A minibinder against an Mrr domain protein

The surface this binder covers runs from a hydrophobic stretch of helices and strands to a polar rim of loops and charged side chains. It belongs to a type IV restriction endonuclease Mrr domain-containing protein from Lactiplantibacillus xiangfangensis. The binder has 72 residues in three helices, the first of which makes most of the contacts. All structures and binding effects here, however plausible, are computed rather than measured.

Target sequence: MQKFLHLDEISAGDFPKAIAKLYDWLGYTTTIRDGFNDNYIDIIATKGQKNLAIQTKAYSLNFDKAHAVDKSVVNGLHSNLKDGQQGIIVTTGVFTSPAMEDAKRQSIKLYDRTAIYQLVVAANPNLAAEVLYRKSLDELNLSRCPKCHAGYLAKLYSSKKDKYYYQCLNCHEISYENQLD

Starting binder sequence: QNFFSSTSAKELLVILLNILDIIVAIKRRKKKGKPPNSAIKKQIKKLYKLMKEIGMDKKNIKFFLSIIISFM

Folding the sequences together gives this model.
Amino acid sequence: MQKFLHLDEISAGDFPKAIAKLYDWLGYTTTIRDGFNDNYIDIIATKGQKNLAIQTKAYSLNFDKAHAVDKSVVNGLHSNLKDGQQGIIVTTGVFTSPAMEDAKRQSIKLYDRTAIYQLVVAANPNLAAEVLYRKSLDELNLSRCPKCHAGYLAKLYSSKKDKYYYQCLNCHEISYENQLD
Amino acid sequence: QNFFSSTSAKELLVILLNILDIIVAIKRRKKKGKPPNSAIKKQIKKLYKLMKEIGMDKKNIKFFLSIIISFM
């Protein structure tokens, strides 16, 4: 739970466990491979007819030289897929252009931080909201929701009304600037 | 209890979580006296693409990008 709250700090050993937990929440049966016969697959996830073979790569965005998943990781996963398995690579870092090209050719899905947060929100949206509220509220300059007192307001523009409005990320209530306070 | 059953609320949450990651990475590199690296720039491009794909209003896209730029 707490571990995917800190994607820059999560270890290479803990990252597969966090990703497997997300798929558990989505109703998959997961098995984490121990790596004695490393074959570019950390997690097997099954649900009905879906059979996912998932490789994980934990990197940090704050390194002086960005660590990127290259095509060797894509090709290694591809070479180790069984018939009917969907290959997925999940990283906290980025993918190189050659990796993206090879993954498209081999029908392997590439999940970066954007996809990880989409997965977290799909699997456990209340936890995703808690992560947002705890990480850093000052950087986003968010105001507390005056209706639920538990959430924070996102400021958005409505082109239909040609004005800004606020929506609470917790209770989903919509407010206009003249309705605050 | 699931407070985020709406698709747009879930999409906003994803956007804001990505913005926080980018801001934290920019700030950490700035403390080292260094500009955003290629990984940070790629994540900003992915965020922009996501905001367009979900049909976010151009003013909202500009607002969220301006938050990121303010930390550079």

Every change is to a binder residue, and each design is compared with the parent sequence, the best so far.

The first design makes Leu17→Tyr and Lys46→Tyr. Leu17 lies against target Tyr117 and Leu132, while Lys46, in the second helix, forms a salt bridge with target Asp112. Under these changes, predicted affinity moves sharply downward, and the parent stays. No reliable bound arrangement emerges. Burying a hydroxyl in a greasy patch could be responsible, as could losing the charge pair.

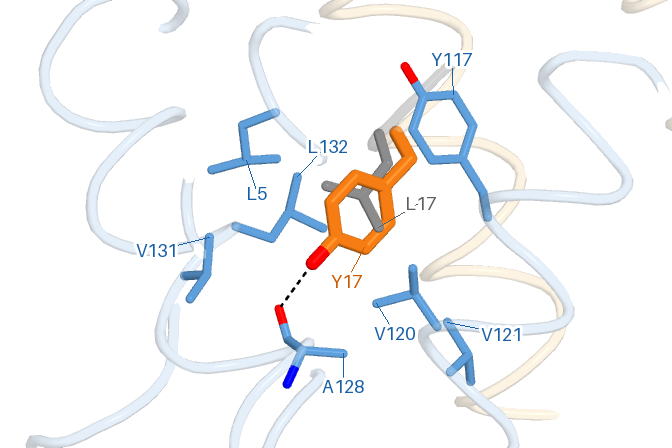
Leu17→Tyr near target Tyr117, Ala128 and Leu132, with the old side chain gray, the new one orange and target residues blue. Here and below, any dashes link polar atoms that lie close in one sampled model; the text counts only contacts that most of the models share.

Next come Gln43→Asp and Asn60→Tyr. Gln43 rests on target Arg113, and Asn60, in the third helix, touches target Leu156 and Tyr157 and hydrogen bonds to the latter's backbone. With this pair, the binder may well bind far less avidly, so both are dropped. The model cannot place the binder with confidence, leaving the cause unresolved.

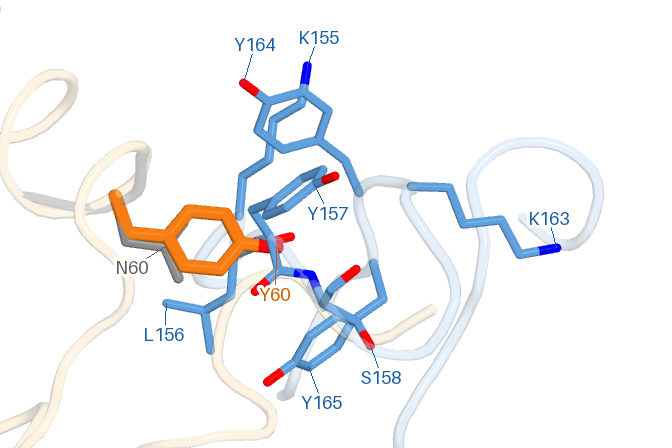
Asn60→Tyr, overlaid on the parent pose, beside target Leu156 and Tyr157.

The third design has Asn2→Ser and Asn18→Leu. Asn2 has no stable contact, while Asn18 hydrogen bonds to target Thr114 and leans on target Tyr117. For these changes, predicted binding is higher, and both enter the parent sequence. Ser2 remains free, and Leu18 sits against target Arg113, Thr114 and Tyr117. Nonpolar packing probably serves better here than the hydrogen bond, though the change is not tested alone.

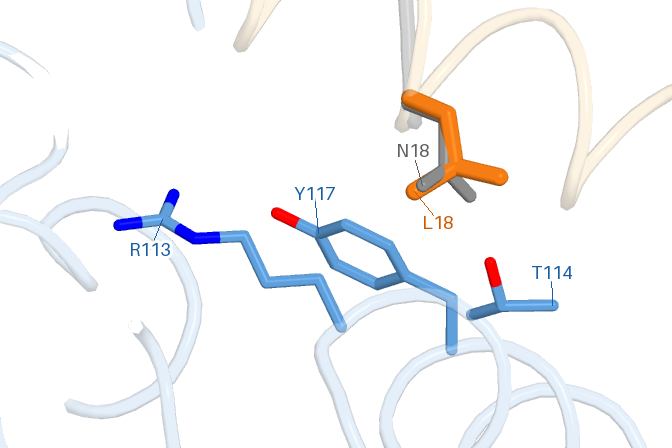
Asn18→Leu among target Arg113, Thr114 and Tyr117.

The fourth design pairs Ala39→Gln with Asn60→Tyr. Ala39, in the second helix, touches target Val94, and Asn60 starts out beside the target's Leu156 and Tyr157. Once these are in the sequence, affinity is expected to be about unchanged, and the parent stays. The binder shifts, Gln39 adds target Ala66 and a hydrogen bond to the backbone of target His67, and Tyr60 loses contact. Gains and losses may cancel, but Tyr60 is evidently compatible with a bound model.

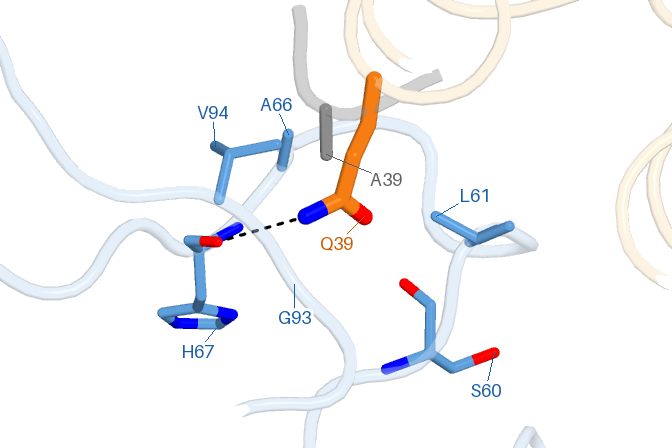
Ala39→Gln near target Ala66, His67 and Val94.

Phe3→Tyr and Leu17→Phe follow. Phe3, in the opening loop, touches target Ile174, and Leu17 meets target Tyr117, Val131 and Leu132. Edited this way, the binder is predicted to bind more strongly, and both changes are kept. Tyr3 leaves the interface, while Phe17 retains the leucine's partners and adds target Ala128. A ring without a hydroxyl plausibly suits this hydrophobic pocket.

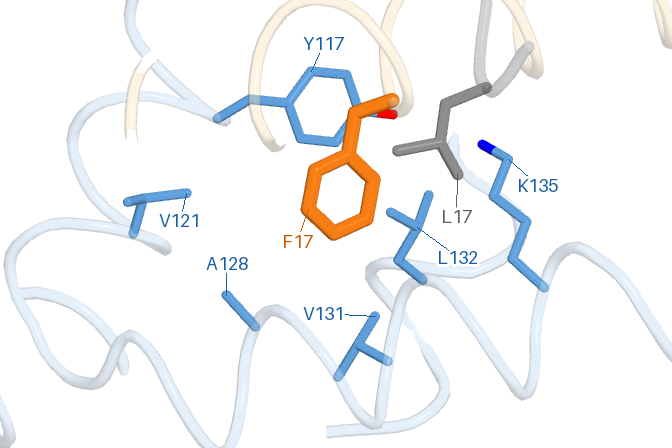
Leu17→Phe among target Tyr117, Ala128, Val131 and Leu132.

The sixth design combines Ser5→Glu, Leu20→Val and Asn60→Tyr. Ser5 is free, Leu20 covers target Leu132, Lys135, Ser136 and Leu140, and Asn60 now only grazes target His172. Introducing these changes decreases predicted affinity, and none is kept. Glu5 and Tyr60 engage no more than their predecessors, and Val20 holds only target Lys135 and Leu140. That lost packing may matter in this pose, but it cannot be separated from the other changes.

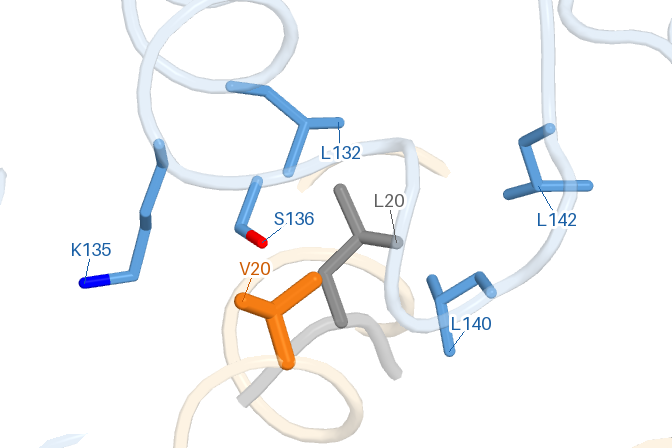
Leu20→Val near target Leu132, Lys135, Ser136 and Leu140.

At the end of the first helix and in the loop beyond are Arg29→Gln and Lys34→Leu. Both old residues form salt bridges with target Asp64, and Arg29 also hydrogen bonds to the backbone of target Asn62 and Phe63. Under these changes, computed affinity hardly moves, so the parent stands. Gln29 hydrogen bonds to target Asn62, Leu34 disengages, and the shifted binder pairs its Lys27 with target Glu139. These exposed salt bridges appear replaceable.

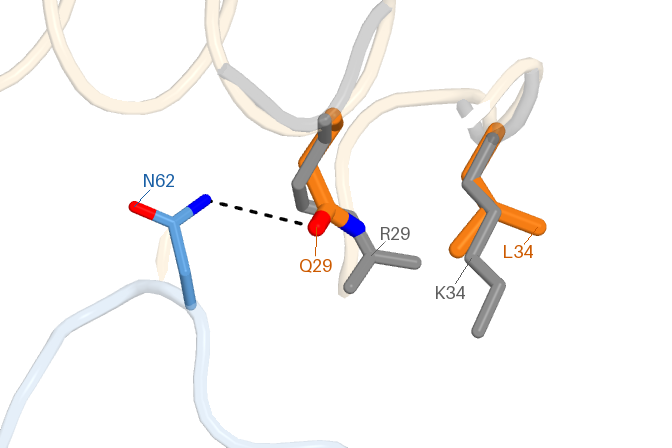
Arg29→Gln and Lys34→Leu near target Asn62, with the old binder overlaid on the new pose.

The eighth design makes Asn37→Ser and Phe64→Ile. Asn37, in a loop, hydrogen bonds to the backbone of target Leu61 and Phe63, and Phe64, in the third helix, touches target Leu169. With them, the modelled binder may well bind less avidly, and they are set aside. Ser37 preserves both hydrogen bonds, but Ile64 has no lasting contact. The missing ring is a possible cause, along with contacts lost from the first helix.

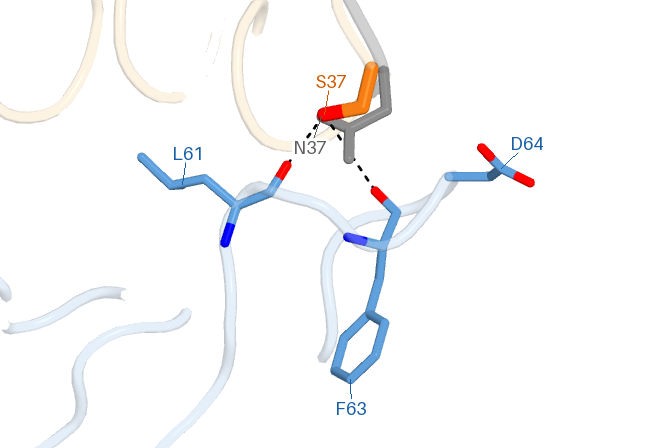
Asn37→Ser beside target Leu61, Phe63 and Asp64, with the old binder overlaid on the new pose.

Then come Leu12→Ile and Phe17→Ala. Leu12 touches target Asn170, and Phe17 occupies the pocket between target Tyr117 and Leu132. For this pair, predicted binding is roughly steady, and the parent is retained. Ile12 loses contact, while Ala17 still reaches both of those pocket residues as the binder resettles. Position 17 may therefore depend more on being nonpolar than on being large.

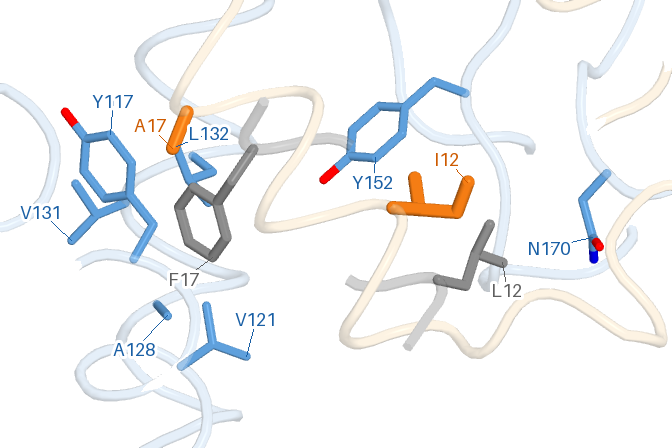
Phe17→Ala and Leu12→Ile near target Tyr117, Leu132 and Asn170.

The tenth design carries Phe4→Leu, Leu20→Thr and Ala25→Leu. Phe4 touches target His172, Leu20 lies across target Leu132, Lys135, Ser136 and Leu140, and Ala25 meets target Leu61. Once these are in the sequence, affinity is expected to be higher, and all three join the parent. Leu4 is free, Thr20 makes only glancing contact, and Leu25 spans target Asp8 and Leu61. In the shifted pose, binder Phe17 also reaches target Leu5. The reach of Leu25 and this reseating may explain the gain, and a large residue at 20 is apparently not required.

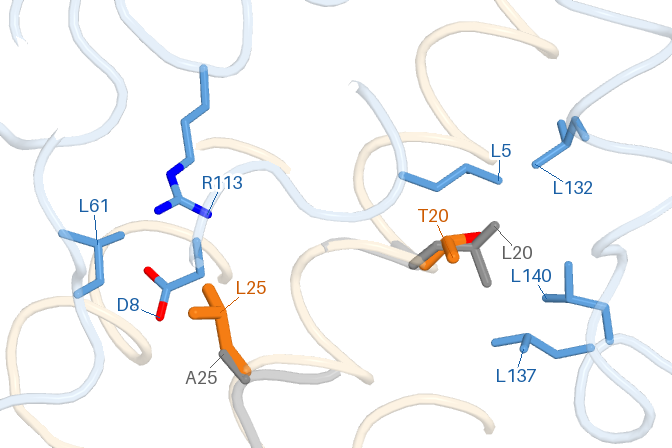
Leu20→Thr and Ala25→Leu near target Asp8, Leu61 and Leu132, with the old binder overlaid on the new pose.

Phe17→Lys, Asp21→Asn and Phe63→Tyr are tried together. Phe17 now contacts target Leu5, Tyr117, Val121, Ala128 and Leu132, Asp21 forms a salt bridge with target Arg113, and binder Phe63 has no regular partner. If edited this way, the binder is predicted to bind far less strongly, so the parent remains. No dependable complex is found. Putting a charge in the hydrophobic pocket while removing a neighbouring salt bridge is a likely cause.

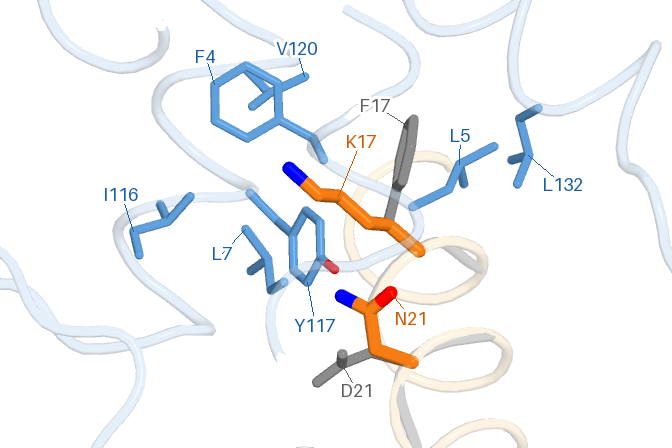
Phe17→Lys and Asp21→Asn, overlaid on the parent pose, near target Leu5, Tyr117 and Leu132.

The twelfth design has Lys34→Tyr and Ile67→Asn. Lys34 pairs with target Asp64, and Ile67, in the third helix, rests on target Glu139. Introducing them decreases computed affinity, and neither is kept. Tyr34 hydrogen bonds to the backbone of target Asn62, while Asn67 loses contact. Since an earlier design tolerates losing Lys34, suspicion falls more on the nonpolar packing lost at 67.

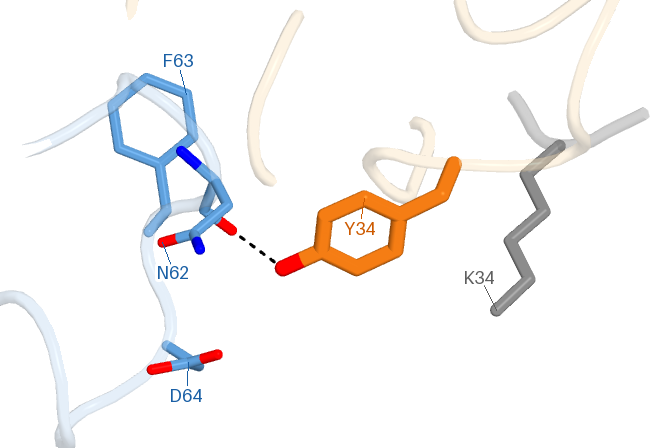
Lys34→Tyr beside target Asn62, Phe63 and Asp64.

Next are Lys10→His and Lys32→Arg, toward opposite ends of the first helix. Lys10 lies on target Val121 and Pro125, and Lys32 hydrogen bonds to the backbone of target Asn62. Under these changes, predicted affinity stays about level, and the parent is kept. Both new residues reproduce the old contacts, which probably explains the indifference.

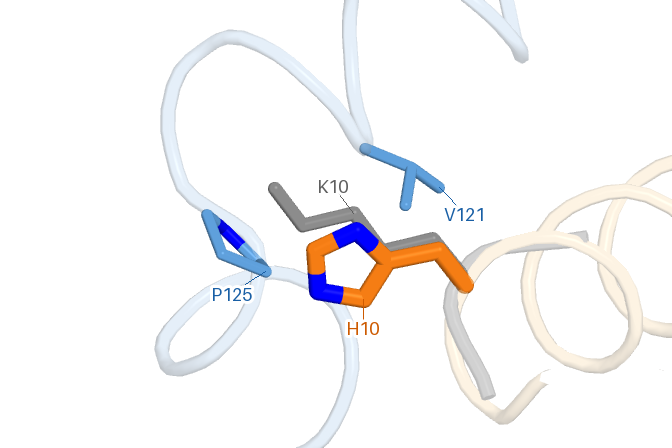
Lys10→His beside target Val121 and Pro125.

The fourteenth design makes Ala39→Lys and Ile67→Glu. Ala39 now touches target Leu61, and Ile67 touches target Glu139. With these, the model suggests far less avid binding, and both are discarded. The binder finds no convincing placement. Glu67 would face a like charge, and Lys39 would bring a charge beside a leucine, so either could be responsible.

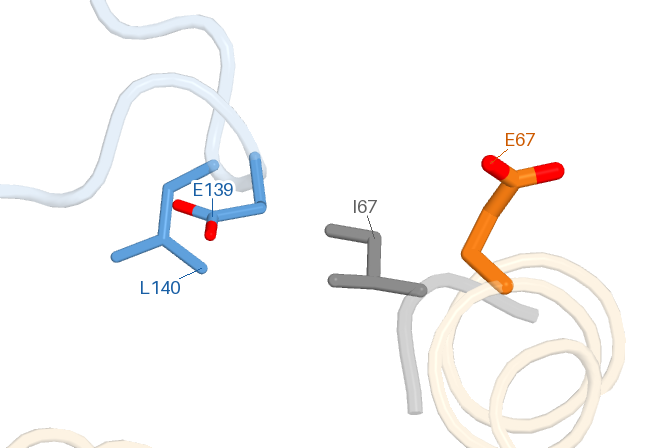
Ile67→Glu, overlaid on the parent pose, near target Glu139 and Leu140.

Val14→Ile and Leu18→Phe enlarge two neighbours on the first helix. Val14 contacts target Tyr117, Gln118 and Val121, and Leu18 contacts target Thr114 and Tyr117. For this pair, predicted binding is lower, and the parent stays. Both keep their partners, but binder Phe17 loses target Val121. Crowding around target Tyr117 is possible, though the contacts offer little explanation.

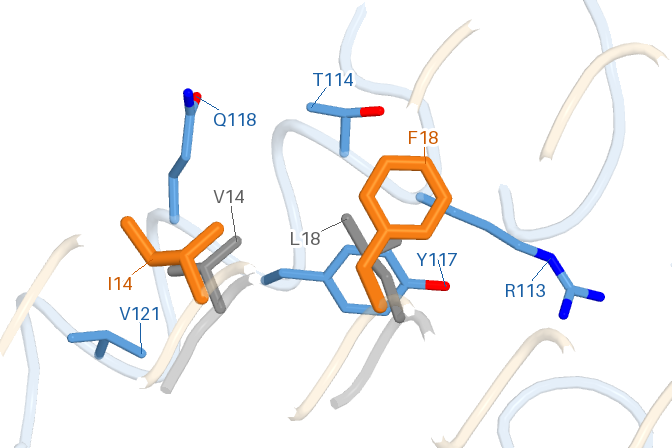
Val14→Ile and Leu18→Phe around target Thr114, Tyr117 and Val121.

The best design overall is the tenth, carrying Asn2→Ser, Phe3→Tyr, Phe4→Leu, Leu17→Phe, Asn18→Leu, Leu20→Thr and Ala25→Leu. It is predicted to bind far better than the start, with a confidently modelled interface.

Final binder sequence: QSYLSSTSAKELLVILFLITDIIVLIKRRKKKGKPPNSAIKKQIKKLYKLMKEIGMDKKNIKFFLSIIISFM

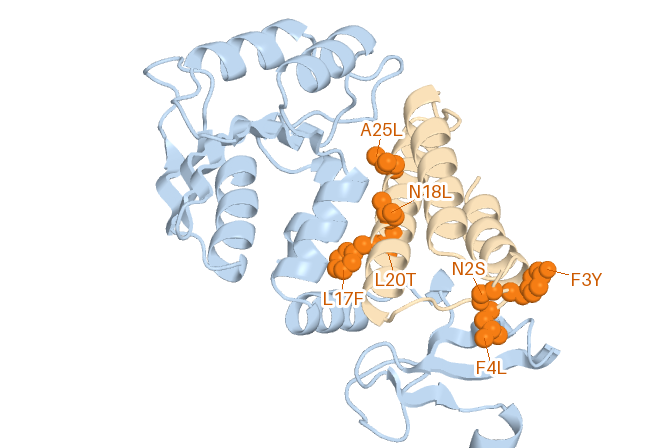
The final complex, with the target pale blue, the binder pale orange and side chains that differ from the start as orange spheres.

For this target, the predictions favor a nonpolar face on the first helix. Binder Leu13, Val14, Leu16, Phe17 and Leu18 cover the patch around target Tyr117, Val121 and Leu132, and binder Leu25 reaches target Leu61. The best model also holds Asp21, Arg28 and Lys46 opposite target Arg113, Asp8 with Glu9, and Asp112, respectively, and has Asn37 hydrogen bonding to the target's loop backbone. In the third helix, the predictions favor keeping hydrophobic Phe64 and Ile67, while binder positions 10, 29 and 32 look more forgiving. Although each was tried only alongside other changes, the things to avoid appear to be a hydroxyl or charge at 17, added bulk at 14 and 18 together, lysine at 39, and a polar or acidic residue at 67.